Side-chain swaps in a minibinder against a bacterial THUMP domain

An exposed strand edge offers backbone hydrogen bonds to almost any sequence, so the chemical problem is to match the mix of greasy and charged side chains around it. Here that edge belonged to the THUMP domain of ribosomal RNA large subunit methyltransferase K/L from Pseudomonas paraeruginosa. Every structure and binding outcome below was computed, and none was measured.

Target sequence: VAYRLCLWSRLANRVLLVLARFPVENAESMYLAVHAVNWEDHLDAGGTLAVEFSGKGSGIDNTHFGALKVKDAIVDNLRERSGRRPSVDKVNPDVRVHLHLDRGQATLSLDL

Starting 93-residue binder: SRERARIYREAIREIIAEVSRANGLPPDQRLEIQFVEDSEPRSGNFNGRGLRTDDPDTEFDALRKLVRFLRRSPAASRIAERVLRKYGIEIDQ

Here is the predicted structure of the unmutated complex.
Amino acid sequence: VAYRLCLWSRLANRVLLVLARFPVENAESMYLAVHAVNWEDHLDAGGTLAVEFSGKGSGIDNTHFGALKVKDAIVDNLRERSGRRPSVDKVNPDVRVHLHLDRGQATLSLDL
Amino acid sequence: SRERARIYREAIREIIAEVSRANGLPPDQRLEIQFVEDSEPRSGNFNGRGLRTDDPDTEFDALRKLVRFLRRSPAASRIAERVLRKYGIEIDQ
Repeated sequence: VAYRLCLWSRLANRVLLVLARFPVENAESMYLAVHAVNWEDHLDAGGTLAVEFSGKGSGIDNTHFGALKVKDAIVDNLRERSGRRPSVDKVNPDVRVHLHLDRGQATLSLDL
Repeated sequence: SRERARIYREAIREIIAEVSRANGLPPDQRLEIQFVEDSEPRSGNFNGRGLRTDDPDTEFDALRKLVRFLRRSPAASRIAERVLRKYGIEIDQ
């Protein structure tokens, strides 16, 4: 019992900081909604990020495509606001961004 | 204890509210903490359940992660430190 509880604690829940929730009709509406977030509040423009995408729907069935679209929106926002651009680091990013799409609703979060 | 979990929850709520205000976030884009049960990293299945727990270890872990994240911003870090001091909470660096 104690051994199993220790293993379970090691696999404990993810803690997400939700930044926004919004409907998604298609990839372009998702891009615009993510782009509308003020990313300078959450990410140093010269820092690194990784984007994870889960779920599907609204014409977005490929998670790599979804993740790229989200990443593009973040990068575009930071370039437009600050003139600097973040780098992608899939292994050890400064900030890990997650977008979950379920039944046409997106939840945009930072994975803490 | 339930009382310690409540204290941690109040600290989280206050930090988030003050950081959101300091960043000028509108009420409809307020930050929130969500616990998501991820039974397996490879499943990718997301339960977007906003868990309110009476487990102080779970609440403390969330608070610690939030504070650690906020240290990347001096202004947010000062808010977090003030709130932690207010509630008598110590967090390792």

In the starting model, binder E32, Q34 and V36 paired with the backbone of target V18, L16 and R14. The binder's third helix lay against target V15, L17, L110 and L112 and reached H42 and L43. Each mutant was built on and compared with the incumbent, the best binder so far.

The first mutant combined Q34W in the strand with L66R in the third helix and was predicted to diminish binding. Q34 had rested on target V18, while L66 had only grazed target L112. The mutant could not be placed reliably, so neither swap could be singled out.

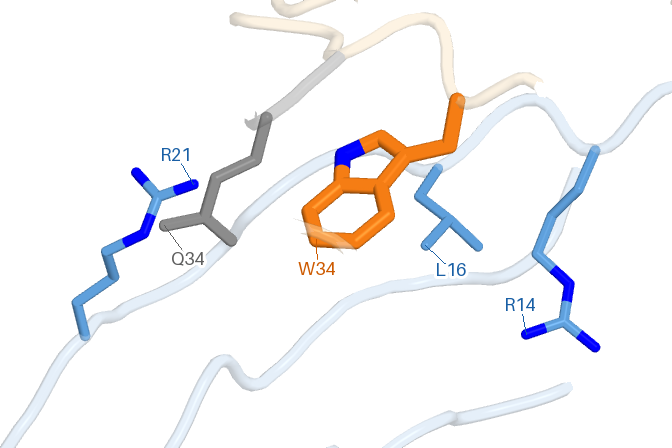
Q34W is overlaid near target R14, L16 and R21, with the old side chain gray, the new one orange and target residues blue. In every panel, a dashed line is a polar contact in that particular model; some don't hold up in repeat predictions, and the text doesn't count them.

L66F alone was predicted to be deleterious. Again no dependable pose emerged. Since the leucine had hardly met the target, larger replacements may have disturbed the binder's own packing.

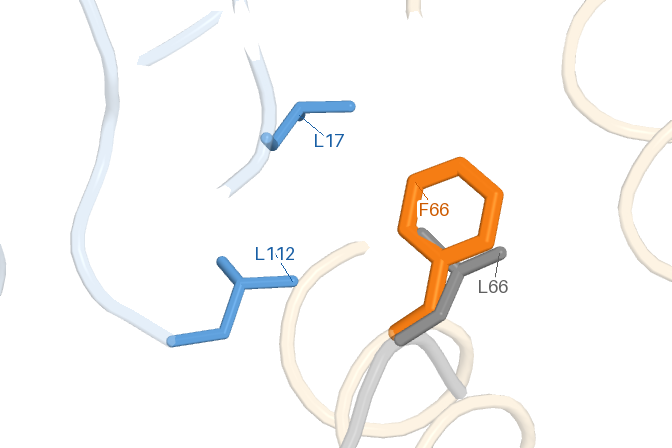
L66F is shown with target L17 and L112.

With I33W and K65W, predicted affinity decreased. Strand residue I33 and helix residue K65 had both leaned on target V15, as well as on L17 and L112 respectively. Two indoles may have overfilled that space, though the mutant's placement was too uncertain to tell.

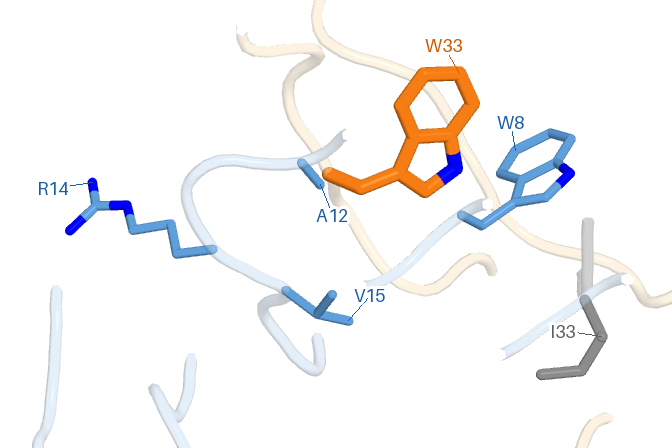
I33W is overlaid near target W8, A12, R14 and V15.

N23R, in the first helix, was predicted to boost binding greatly. Asparagine had scarcely reached target D41, whereas arginine lay against it and formed a salt bridge. Added length and positive charge apparently suited this acidic spot on a target helix. This mutant became the incumbent.

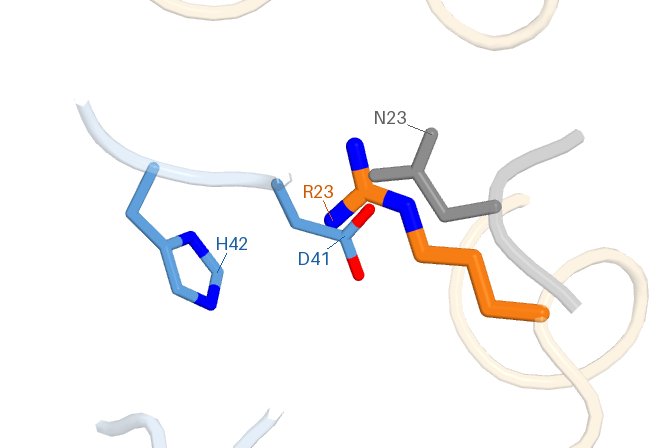
N23R is shown with target D41 and H42.

A62K with R72L, both in the third helix, was predicted to destabilize the complex severely. A62 had sat on target V15, but lysine merely brushed L112. R72 had hydrogen-bonded to the backbone of target E40, D41 and L43, which a leucine side chain cannot do, although it touched D41 and H42. The binder also adopted a different pose, perhaps because lysine did not fit where alanine had.

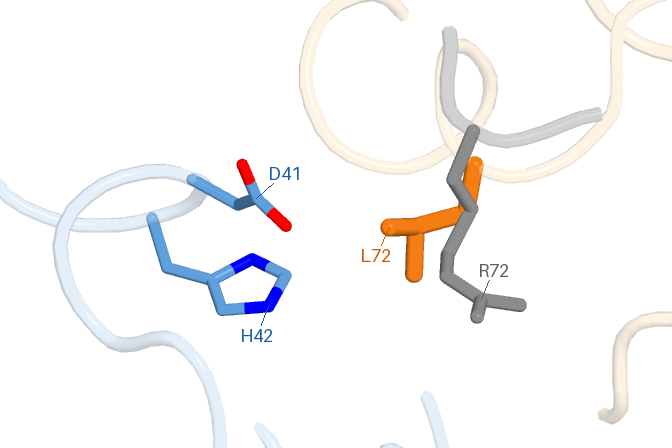
R72L is overlaid near target D41 and H42.

Predicted affinity decreased sharply with R23K, S39E and N47P. Lysine kept the salt bridge to target D41, E39 in the second helix met target L11, and loop residue P47 reached target H98 and H100. Binder Q29 traded target V37 for A20. These contacts did not explain so large a drop.

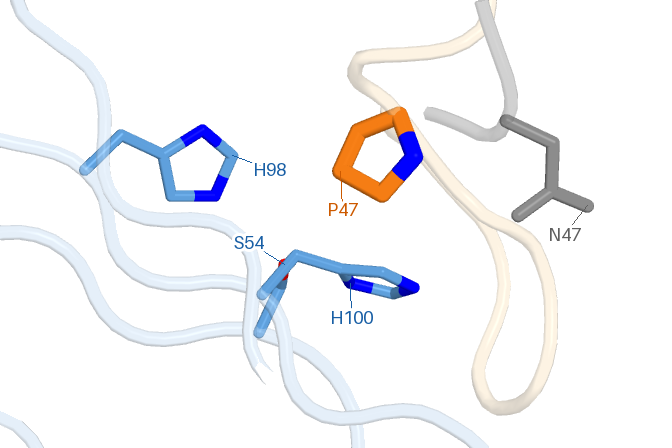
N47P is overlaid near target S54, H98 and H100.

S39Q plus G44Y was predicted to be damaging. Position 39 exchanged a glancing contact with target A12 for one with R14, and the loop tyrosine lost glycine's faint touch on target H100. The pose shifted, and new hydrogen bonds to target L11 and H100 evidently did not compensate. The loop may have needed glycine's flexibility.

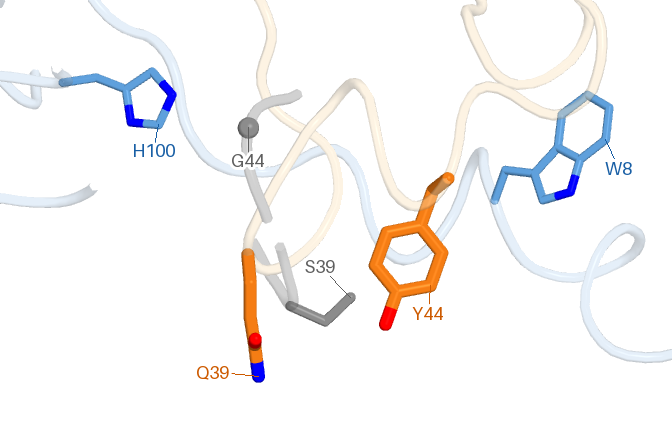
S39Q and G44Y are shown with target W8 and H100.

R23H and L31M together were predicted to diminish binding greatly. Histidine, shorter and mostly uncharged, made a hydrogen bond to target D41 in place of the salt bridge. Methionine, in the loop before the strand, spread from target L19 onto L17 and V18, but nearby binder D28 and Q29 lost contacts with target R21 and V37. Either loss could have mattered.

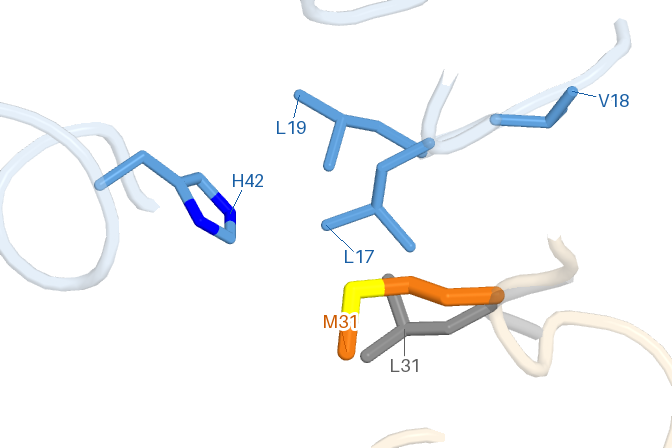
L31M is shown with target L17, V18, L19 and H42.

The loop swaps L31K and L51Y were predicted to be strongly deleterious. L31 had covered target L19, while L51 had only skimmed target N13. Putting a charge on a hydrophobic patch was a plausible cause, but there was no trustworthy pose to check.

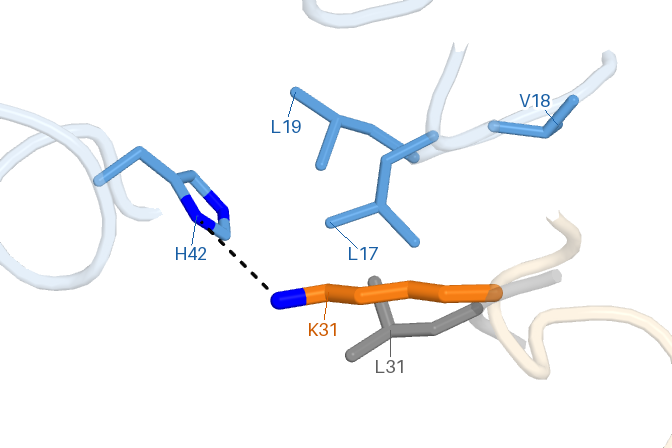
L31K is shown with target L17, V18, L19 and H42.

For F46M with R72W, predicted affinity decreased steeply. Loop residue F46 had spanned target L16, H98 and H100, and methionine kept only H98. Tryptophan lay along target D41 through D44 without arginine's hydrogen bonds, and binder R23 lost its salt bridge to target D41. The damage may thus have been partly indirect.

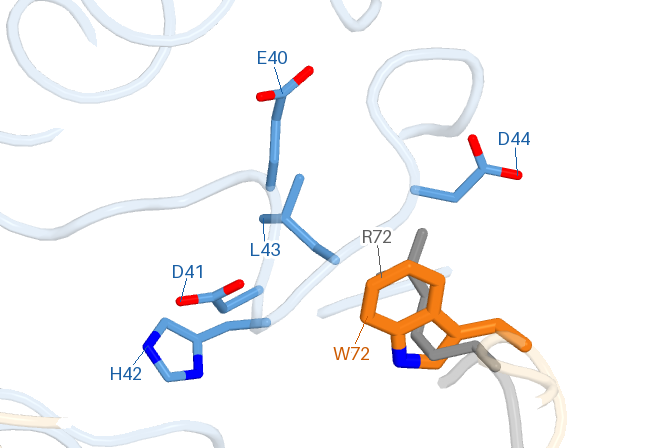
R72W is shown with target E40 through D44.

E32A with R72N was predicted to be neutral, leaving the incumbent in place. Alanine kept the backbone bond to target V18 but gave up the salt bridge to target R21, and N72 made no lasting contact. New contacts from binder P41, R42 and F46 may have compensated, or the two original side chains may have contributed less than they appeared to.

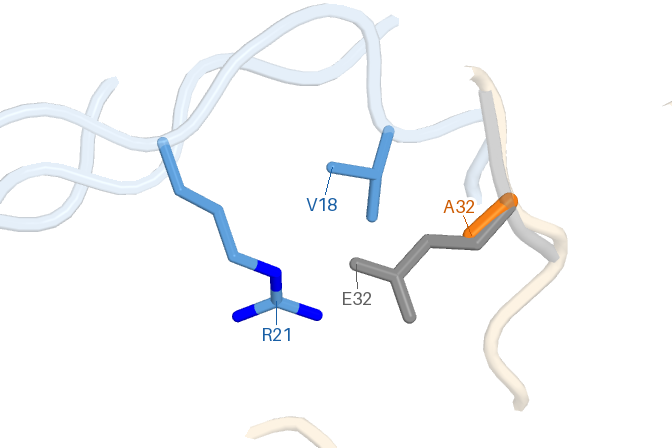
E32A is shown with target V18 and R21.

Three loop swaps, D28F, F46Y and L51I, left predicted affinity about unchanged and were not kept. F28 retained the backbone bond to target R21, which needs no particular side chain. Y46 preserved phenylalanine's packing and added a hydrogen bond from its backbone to target H100, while I51 gave up only a marginal contact with target N13.

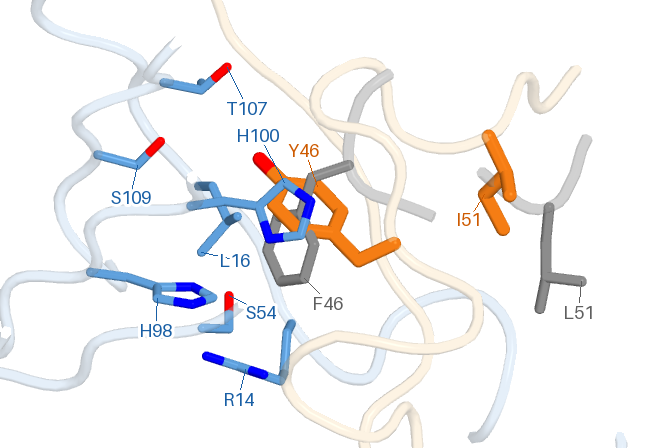
F46Y and L51I are shown with target residues including R14, L16, H98 and H100.

The combination of L31I, Q34L and N47V was predicted to be highly damaging. L31 and Q34 had contacted the target's edge strand, whereas N47 had no regular partner. With no reliable pose the cause stayed unclear, although branching near the backbone at 31 might have altered the approach to the strand.

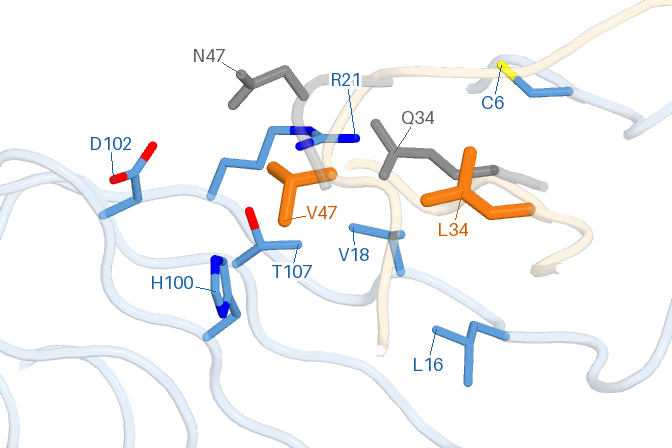
Q34L and N47V are shown with target residues including L16, V18, R21 and H100.

E37P with F69H was predicted to stabilize the complex. At the strand's end, proline lightly touched target N13, where glutamate had held no steady contact. In the third helix, histidine lost target L17 but stayed against H42, L110 and L112 and gained a hydrogen bond to H42. A polar ring may have suited this border of the hydrophobic patch, or proline may have stiffened the backbone. Both swaps were carried forward.

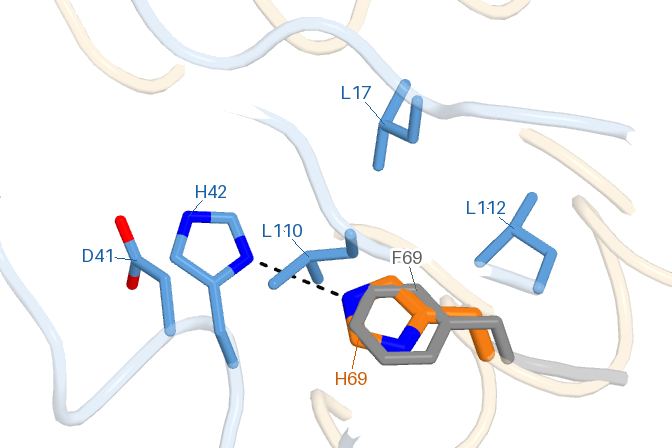
F69H is shown with target L17, D41, H42, L110 and L112.

A mutant carrying L31M, E32W and R72N was predicted to diminish binding. Methionine added target L17, tryptophan replaced the salt bridge to target R21 with packing, and asparagine kept only a hydrogen bond to the backbone of target H42. As in the earlier L31M mutant, binder D28 and Q29 lost their hold, suggesting that methionine unsettled this loop.

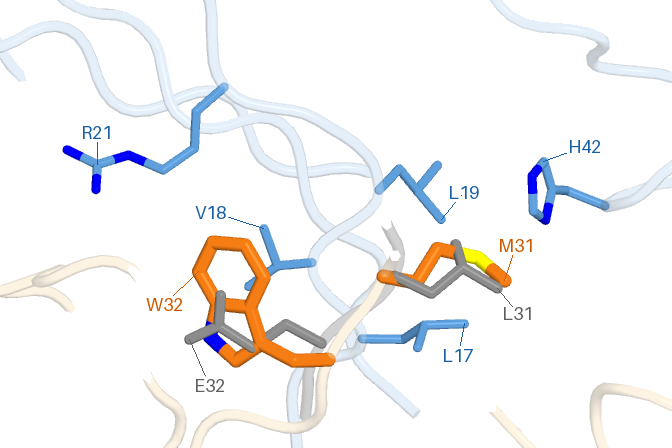
E32W and L31M are shown with target L17, V18, L19, R21 and H42.

With F35I, P41L and F46Y, predicted affinity increased. Strand residue I35 kept target N13 but lost V15. In the second helix, leucine settled onto target R14, L16 and H98, where proline had lacked a steady partner. Y46 touched target L16 and bonded through its backbone to H100, and binder D38 gained a salt bridge to target R14. F46Y had already appeared in a neutral mutant, making leucine's packing an attractive but unproven explanation. All three swaps joined the incumbent.

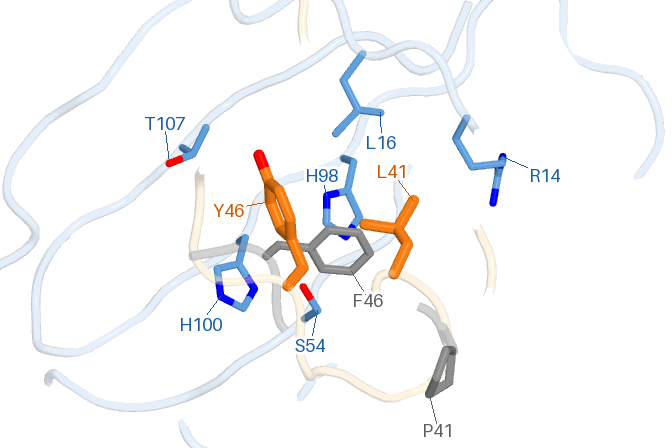
F46Y and P41L are shown with target residues including R14, L16, H98 and H100.

I35Q and P37N were predicted to be tolerated, and the incumbent stayed. Glutamine loosened the contact with target N13, while asparagine grazed target A12 and N13 as proline had. Contacts elsewhere were both gained and lost. Neither strand side chain seemed to carry much of the interface.

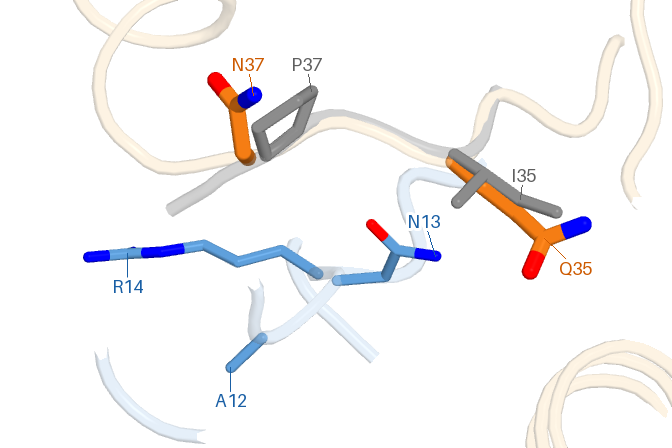
I35Q and P37N are shown with target A12, N13 and R14.

D28W with R72F was predicted to be neutral and was not adopted. Tryptophan kept the backbone bond to target R21 and added packing on A20, F22, A33 and A36. Phenylalanine covered target D41 through D44 but lost arginine's hydrogen bonds and its salt bridge to D44. The gain and loss may have cancelled, or both may have been small.

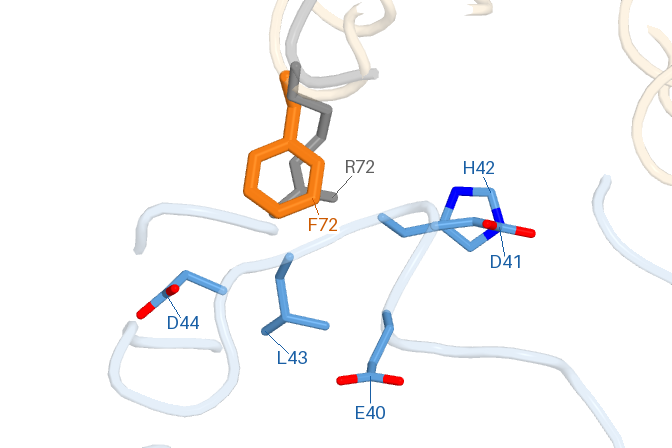
R72F is shown with target E40 through D44.

The best design overall carried N23R, F35I, E37P, P41L, F46Y and F69H. It had a confidently modelled interface and was predicted to bind far better than the start.

Final sequence: SRERARIYREAIREIIAEVSRARGLPPDQRLEIQIVPDSELRSGNYNGRGLRTDDPDTEFDALRKLVRHLRRSPAASRIAERVLRKYGIEIDQ

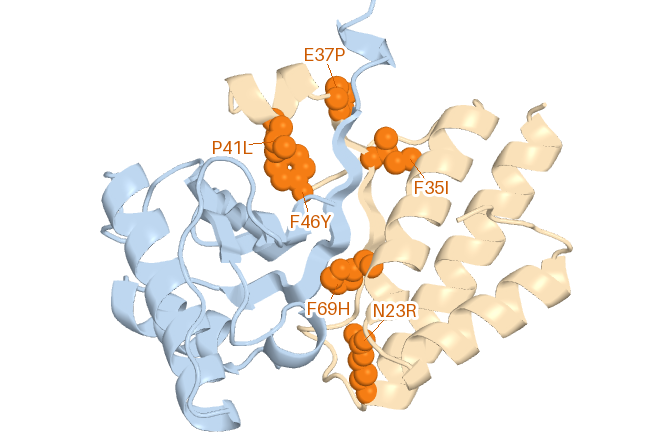
The final complex is shown with the target pale blue, the binder pale orange and side chains that differ from the start as orange spheres.

For this target, the predictions favored a binder strand paired through positions 32, 34 and 36, with arginine at 23 reaching target D41, the only gain traced to a single swap. As parts of combined changes, they favored histidine at 69 beside target H42, and leucine at 41 with an aromatic ring at 46 over target L16, H98 and H100. Binder positions 28, 32, 35, 37 and 72 accepted quite different side chains in at least some combinations.

The predictions also favored keeping leucine at 31, isoleucine at 33 and alanine at 62 against target L19, L17 and V15, although none was varied alone. They disfavored extra bulk at 66 and every mutant that replaced binder R23, L31 or Q34, even when it added contacts.